Interviewer: The target is the CS1 type fimbrial major subunit from Pseudomonas: MQGSFLRLSSVRKHFDVRHDSSAIEARLEAAPFLSNGRPGDDIALRVSFNGVELSPDITPRQVVSAADAMTGSRVLLQIDPVKPEGGYKPGDYSGNVLMLFSAKAPGE

The starting binder is a nanobody: DVQLVESGGGLVQPGGSLRLSCAASESLSSDDNLAWYRQGPGEQRELVAVIFSGNIKLYADSVKGRFTISRDNAKNMVYLLMSNLRPEDTAVYYCNRYNSGPWGQGTQVTVSS

Predicted starting complex, target first:
Amino acid sequence: MQGSFLRLSSVRKHFDVRHDSSAIEARLEAAPFLSNGRPGDDIALRVSFNGVELSPDITPRQVVSAADAMTGSRVLLQIDPVKPEGGYKPGDYSGNVLMLFSAKAPGE
Amino acid sequence: DVQLVESGGGLVQPGGSLRLSCAASESLSSDDNLAWYRQGPGEQRELVAVIFSGNIKLYADSVKGRFTISRDNAKNMVYLLMSNLRPEDTAVYYCNRYNSGPWGQGTQVTVSS
């Protein structure tokens, strides 16, 4: 995800996600952000997967039902910048979003 | 450190099929998340498919319905079965742990009539 000075564009990307037996849950490995290399200029990111906002909370959230996972589901990854107070500072920004997926345990 | 070696690439006509293989130098845990990436000429490396712990599979939209990732733990192998290949699938394909390095040499896939 890259942008400059006045406004950052959202990232939208589709994936096909599947699992043969259970619902799929997801979380983020860490709070996501973009950096231009200067402390204090970081831009927080909001990440949604299949319409579900993800977080680094160790308790993952369901993103695909068992039924949809078994047939395969085309899902949208959306990454939006959270505009900081005072607006965006100039620079070349980059960062990583690491999603972690797990199968929902039966009977839980 | 685990080394992952890719093989199975080649020249294939559009609509054709290939199976790529990724051999691990030591046993892979069933908890390992394993991925195929590709890099076309002048392009950045992109994620193609991941097999997560619990056998959850994620595919880039561009390969949906055409590519299948799988693993064979008894053989310490990860596979990418590619079907209905298109010229835009031409790239060097890399196998690695999800979001990890270092990278191997990869295996070239060329789709051309």

How does it sit?

Designer: All structures and binding effects here are computed predictions, not laboratory measurements. Numbering is sequential along each chain, not by an antibody scheme.

The binder's CDR2 and adjoining framework run alongside a target strand, with Lys57, Tyr59 and Asp61 forming backbone hydrogen bonds to target Arg18, Asp16 and His14. Binder Phe52, Ile56 and Leu58 cover a largely hydrophobic patch around target Phe101. In CDR3, Tyr98 and Asn99 rest against target Leu98.

Interviewer: The first step is Phe52Val + Asn55His + Lys57Glu, in CDR2. Phe52 lies against target Phe101, Asn55 grazes target Arg18, His19 and Asp20, and Lys57 pairs with Arg18's backbone. What happens?

Designer: Predicted binding is greatly reduced, and no reliable binding arrangement emerges. Losing an aromatic contact may matter, but the three effects cannot be separated.

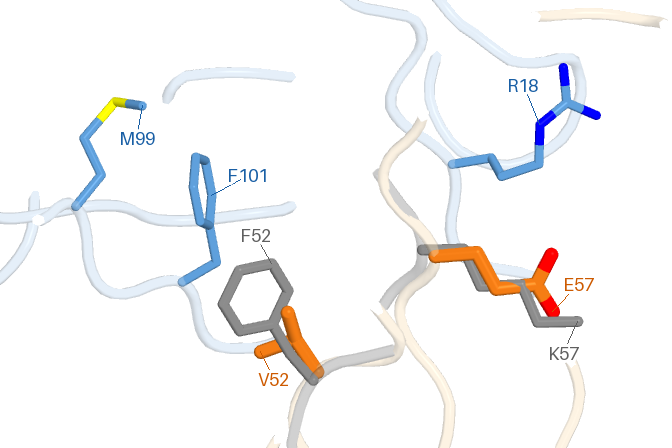
Lys57Glu and Phe52Val are overlaid on the earlier pose near target Arg18, Met99 and Phe101, with old side chains gray, new ones orange and target residues blue. Dashes in these pictures mark polar contacts in a single prediction; a bond that most other predictions lack is treated as absent in the text.

Interviewer: What about Gly54Ser + Ile56Leu + Tyr59Asn? Gly54's backbone bonds to target His19, and Ile56 nestles among target His19, Ile24, Phe101, Ser102 and Ala103. Tyr59 pairs with target Asp16 and leans on Arg18.

Designer: The combination is predicted to destabilize the complex severely. The binder's placement becomes uncertain, leaving no new contacts to interpret.

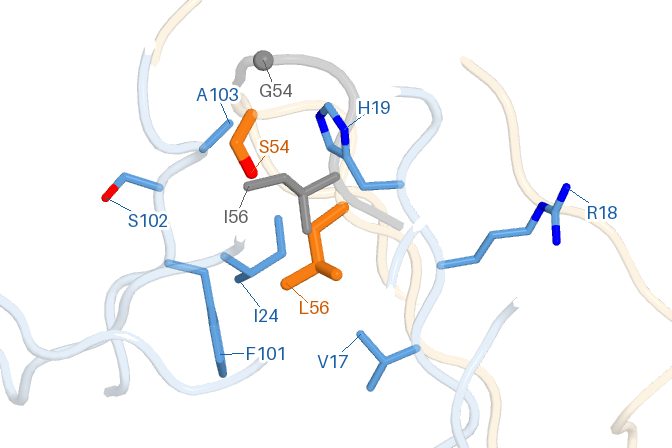
Ile56Leu and Gly54Ser are shown near target His19, Ile24 and Phe101.

Interviewer: Next is Leu58Ile, at a CDR2 position touching target Phe15, Val17 and Phe101.

Designer: Predicted binding is essentially unchanged, so leucine stays. Isoleucine reaches the same residues, suggesting that this hydrophobic surface accepts either branching pattern at this size.

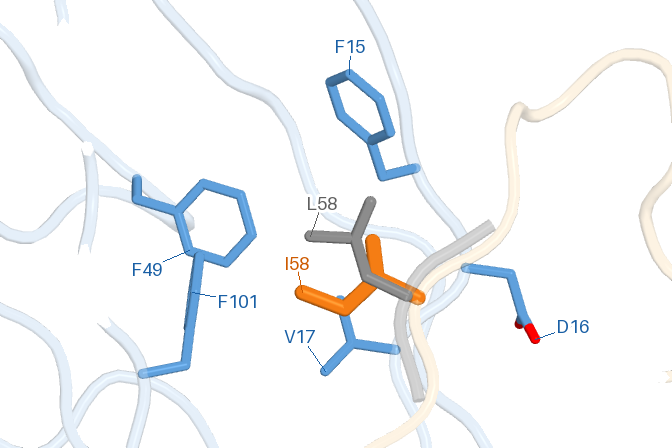
Leu58Ile is shown with target Phe15, Val17 and Phe101.

Interviewer: And Ile56Leu alone, in the niche between target His19, Ile24 and residues 101 to 103?

Designer: It is far inferior by the score, with no dependable pose. Leucine has the same volume but branches farther from the backbone, so shape seems to matter here.

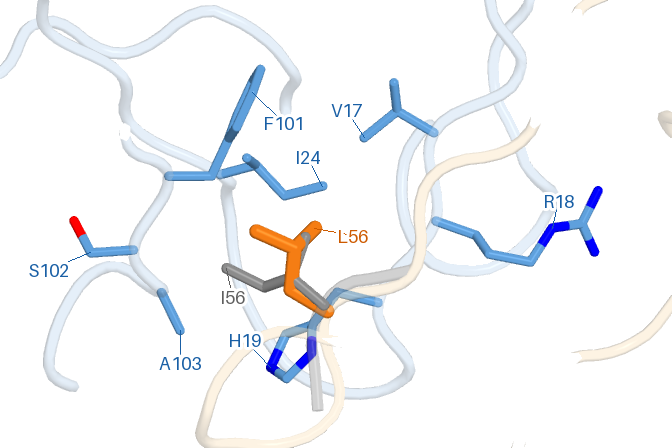
Ile56Leu is overlaid on the earlier pose beside target His19, Ile24 and Phe101.

Interviewer: How does Ile56Thr fare in that same niche?

Designer: Predicted binding is sharply reduced, and again the binder cannot be placed with confidence. Threonine keeps the branch near the backbone, but it is smaller and carries a hydroxyl, which probably suits these mostly nonpolar surroundings poorly.

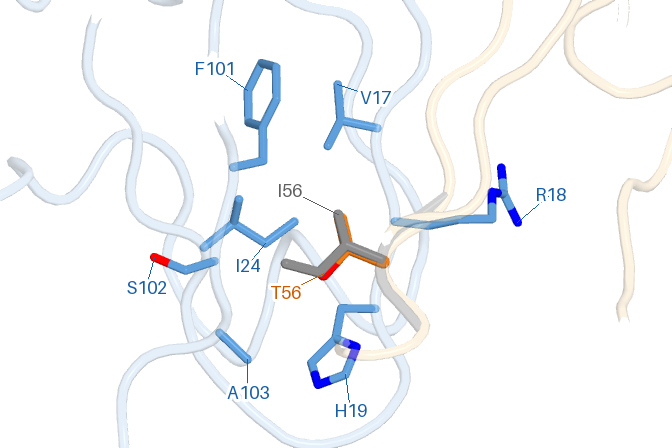
Ile56Thr is overlaid on the earlier pose near target His19, Ile24 and Ala103.

Interviewer: Ile56Phe puts an aromatic ring in place of that isoleucine. What follows?

Designer: It is predicted to destabilize the complex greatly, and no convincing pose appears. The ring may be too bulky for the niche. Hydrophobicity alone seems insufficient, and Ile56 remains.

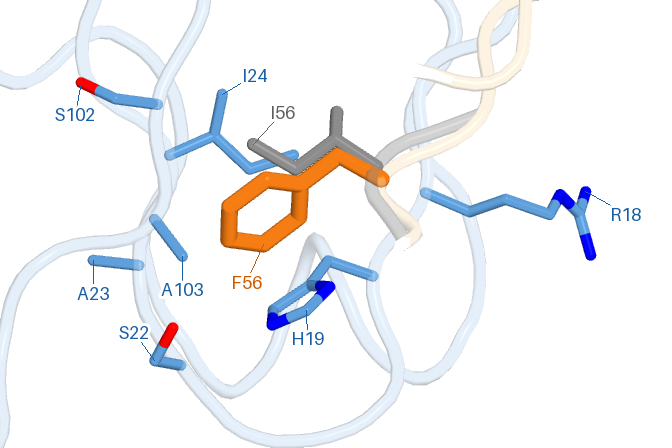
Ile56Phe is overlaid on the earlier pose near target His19, Ser22 and Ile24.

Interviewer: Then comes Asn55Gly, where the CDR2 asparagine only brushes target Arg18, His19 and Asp20.

Designer: Predicted binding is improved, making this the best design so far. Glycine has just a glancing contact with target Arg18 and His19, so contacts don't explain the gain. It can adopt backbone angles that strain other residues, which may ease the turn between binder Gly54 and Ile56.

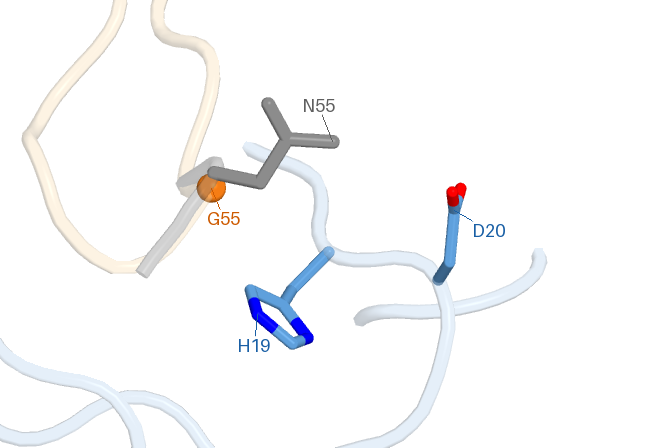
Asn55Gly is shown beside target His19 and Asp20.

Interviewer: With Gly55 carried forward, the next step is Leu58Phe + Tyr59Met + Asn99Ser. Leu58 touches target Phe15, Val17 and Phe101, Tyr59 pairs with target Asp16, and Asn99 meets target Leu98.

Designer: The variant is far inferior by the score. Phe58 keeps leucine's partners and adds target Phe49, while Met59 preserves the backbone bond. However, Ser99 makes no lasting contact, and binder Tyr98 also lets go of target Leu98. Loosening CDR3 may be the cost, though no single replacement can be blamed.

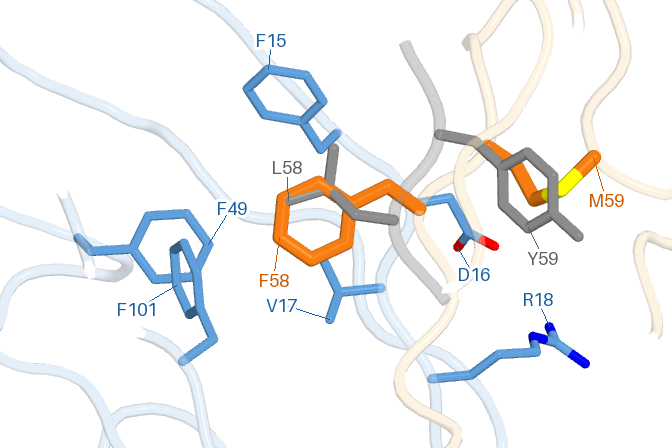
Leu58Phe and Tyr59Met are shown with target Phe15, Asp16, Phe49 and Phe101.

Interviewer: What does Asn99Gln do, at the CDR3 position resting on target Leu98?

Designer: It leaves predicted binding about the same and is not kept. The longer amide still touches Leu98 and hydrogen-bonds to the backbone of target Val97. That bond may only repay the cost of shedding water and ordering a longer side chain.

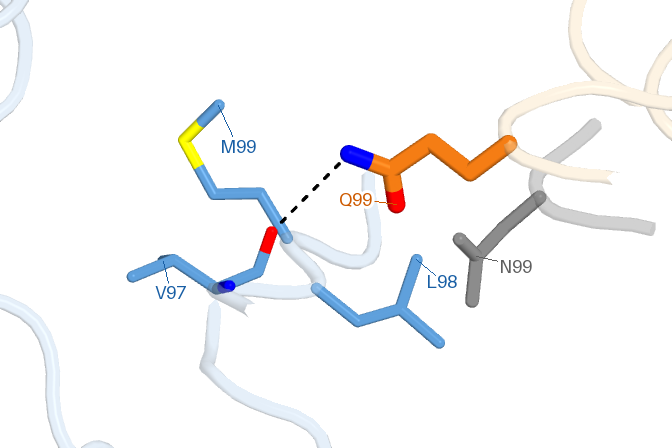
Binder Asn99Gln is shown with target Val97, Leu98 and Met99.

Interviewer: And Phe52Leu, where the CDR2 ring lies against target Phe101?

Designer: Predicted binding is reduced. Leucine still reaches Phe101, but binder Leu58 loses that contact, and binder Tyr98 and Asn99 both leave target Leu98. The larger ring may help seat the binder well beyond its own contact.

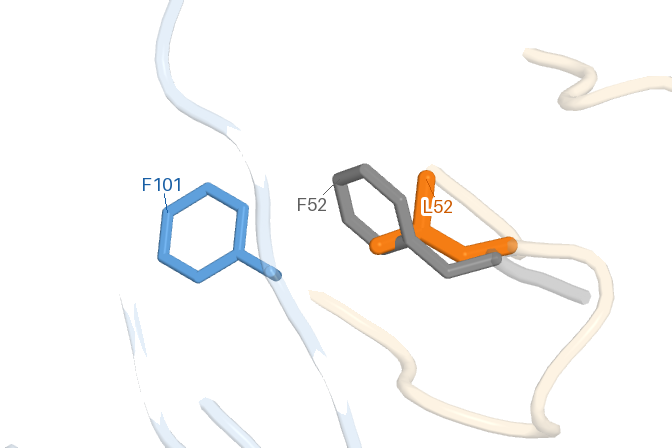
Phe52Leu is shown beside target Phe101.

Interviewer: Next is Gly54Val + Ile56Val + Tyr59Phe. Gly54 bonds to target His19, Ile56 fills its niche, and Tyr59 pairs with target Asp16.

Designer: The result is about level by the score, so none is retained. Both backbone bonds survive, and Phe59 leans on target Arg18. Val56 packs only against target Ile24, while Val54 takes over target Ser102 and Ala103. One valine may be covering surface the other gives up, so this doesn't show that Val56 would be tolerated alone.

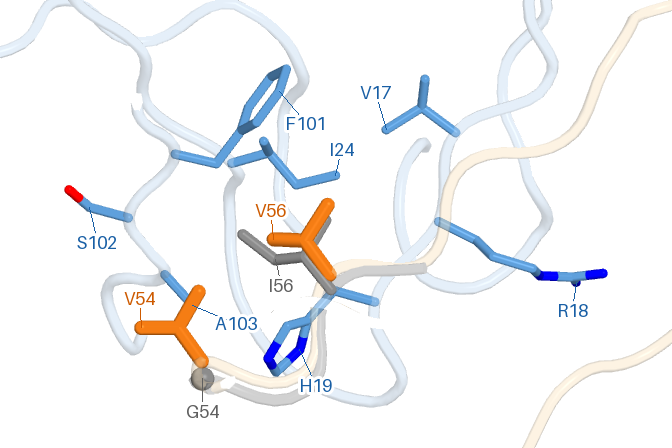
Ile56Val and Gly54Val are shown near target His19, Ile24, Ser102 and Ala103.

Interviewer: What about Gly54Asn, at the position whose backbone bonds to target His19?

Designer: Predicted binding is effectively unchanged, and glycine stays. Asparagine keeps that bond, adds one to the backbone of target Phe101 and touches Ala103. There seems to be room for a side chain here, with little to gain from it.

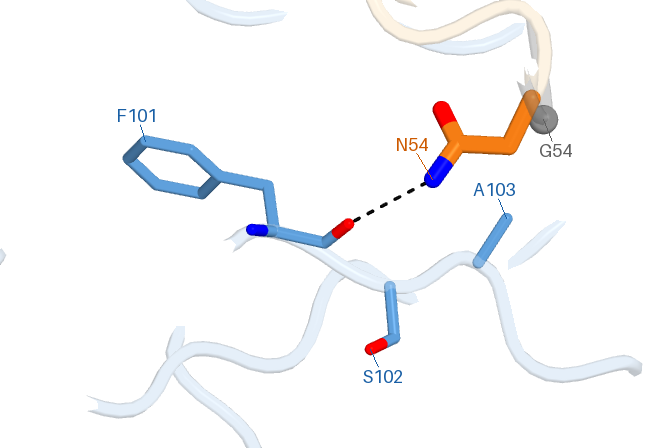
Gly54Asn is shown with target Phe101, Ser102 and Ala103.

Interviewer: Now take Lys57Leu + Tyr98Phe + Asn99Gln. Lys57 pairs with target Arg18. Tyr98 and Asn99 touch target Leu98, and Tyr98 also bonds to the backbone of target Met99.

Designer: Together they are predicted to stabilize the complex, and all three join Gly55 in the best design so far. Leu57 keeps the backbone bond and now also packs against target Arg18. Phe98, lacking the hydroxyl, merely skims target Met99, while Gln99 takes over the bond to that backbone and touches Leu98. Binder Leu58 loses contact with target Phe101.

Leucine may help by removing a positive charge near the arginine and lying along its nonpolar stem. That is an inference, since only Asn99Gln has appeared alone, with no clear effect.

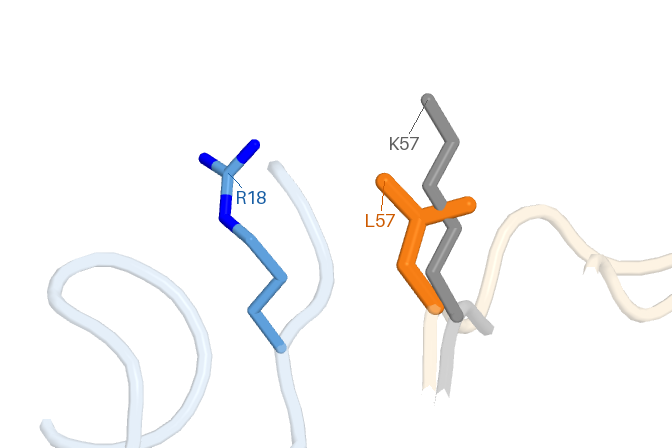
Lys57Leu is shown beside target Arg18.

Interviewer: From there, what does binder Gln99Met do? The glutamine touches target Leu98 and bonds to the backbone of target Met99.

Designer: Predicted binding is greatly reduced, with no trustworthy pose. Methionine has similar length but cannot donate a side-chain hydrogen bond. With the hydroxyl at binder position 98 already gone, CDR3 probably depends on the amide to hold the target backbone.

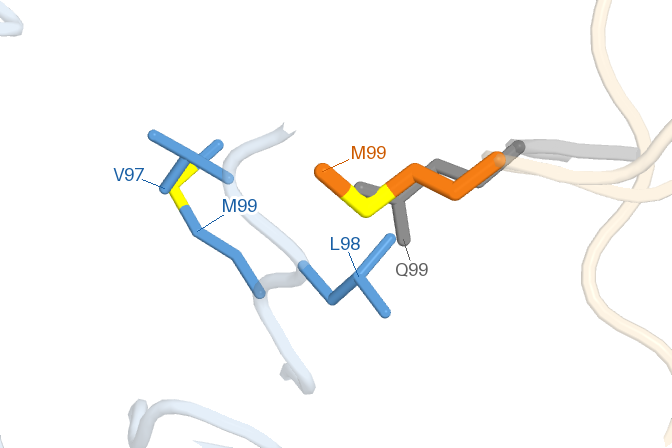
Binder Gln99Met is shown near target Val97, Leu98 and Met99.

Interviewer: And Ser100Gly, at the neighboring CDR3 position, which has no persistent target contact?

Designer: It makes no real difference to predicted binding, so serine stays. Glycine doesn't engage the target either. Binder Gln99 gains a bond to the backbone of target Val97, without evident benefit.

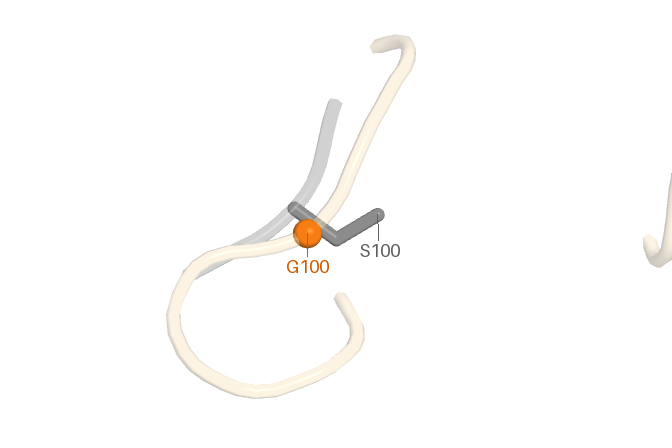
Ser100Gly is shown with no target residue close enough to draw.

Interviewer: How about Phe52Gly + Ile56Leu + Tyr59Arg? Phe52 meets target Phe101, Ile56 occupies the adjacent niche, and Tyr59 pairs with target Asp16.

Designer: This set is predicted to destabilize the complex strongly. Gly52 loses touch with the target, and Leu56 retains only target His19 and Ile24. Arg59 keeps its backbone bond and adds a salt bridge to Asp16. Binder Asn33, Ser53 and Gly54 gain hydrogen bonds to target Phe101, His19 and Asp20, respectively, but Gln99 releases target Leu98 and Met99. The added polar contacts apparently cannot make up for the lost packing and CDR3 anchor.

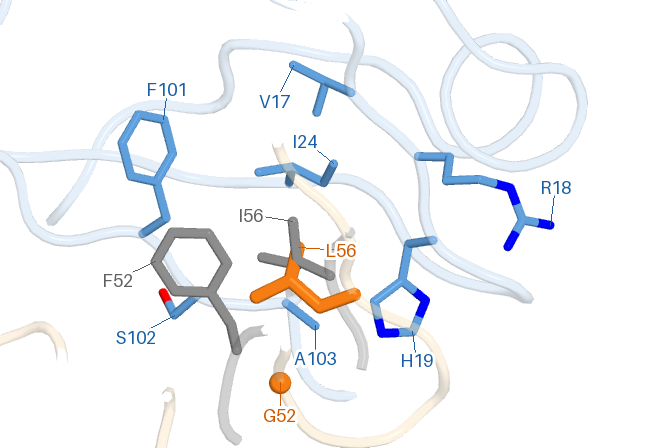
Ile56Leu and Phe52Gly are shown near target His19, Ile24 and Phe101.

Interviewer: Which design is best overall?

Designer: The one carrying Asn55Gly + Lys57Leu + Tyr98Phe + Asn99Gln. It is far superior to the start by the score, and its interface is predicted with confidence. Its sequence is: DVQLVESGGGLVQPGGSLRLSCAASESLSSDDNLAWYRQGPGEQRELVAVIFSGGILLYADSVKGRFTISRDNAKNMVYLLMSNLRPEDTAVYYCNRFQSGPWGQGTQVTVSS

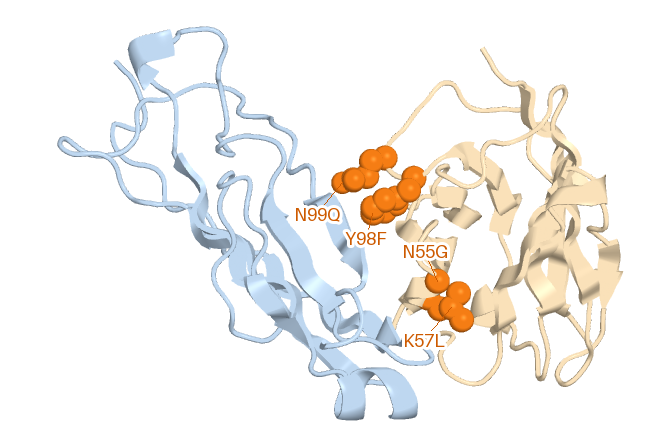
The final complex is shown with the target pale blue, the binder pale orange and side chains that differ from the start as orange spheres.

Interviewer: What does this target want from a binder?

Designer: The predictions favor backbone pairing of binder positions 57, 59 and 61 with target Arg18, Asp16 and His14. Framework salt bridges flank it, from Glu46 to target Lys13 and from Asp61 to target Arg74, though no step tests them.

Around target Phe101, they favor closely fitted hydrophobic side chains on the binder: phenylalanine at 52, isoleucine at 56, and leucine or isoleucine at 58, facing target Phe15 and Val17. Glycine is preferred at 55, while 54 is more permissive. Leucine at 57, phenylalanine at 98 and glutamine at 99 are favored as a set, which keeps a CDR3 hydrogen bond to the backbone of target Met99.

They argue against shrinking binder Phe52, putting leucine, threonine or phenylalanine at 56, or leaving both 98 and 99 without a side-chain hydrogen-bond donor. Extra polar contacts alone do not reliably improve predicted binding, so the hydrophobic fit and the CDR3 anchor should not be traded for them.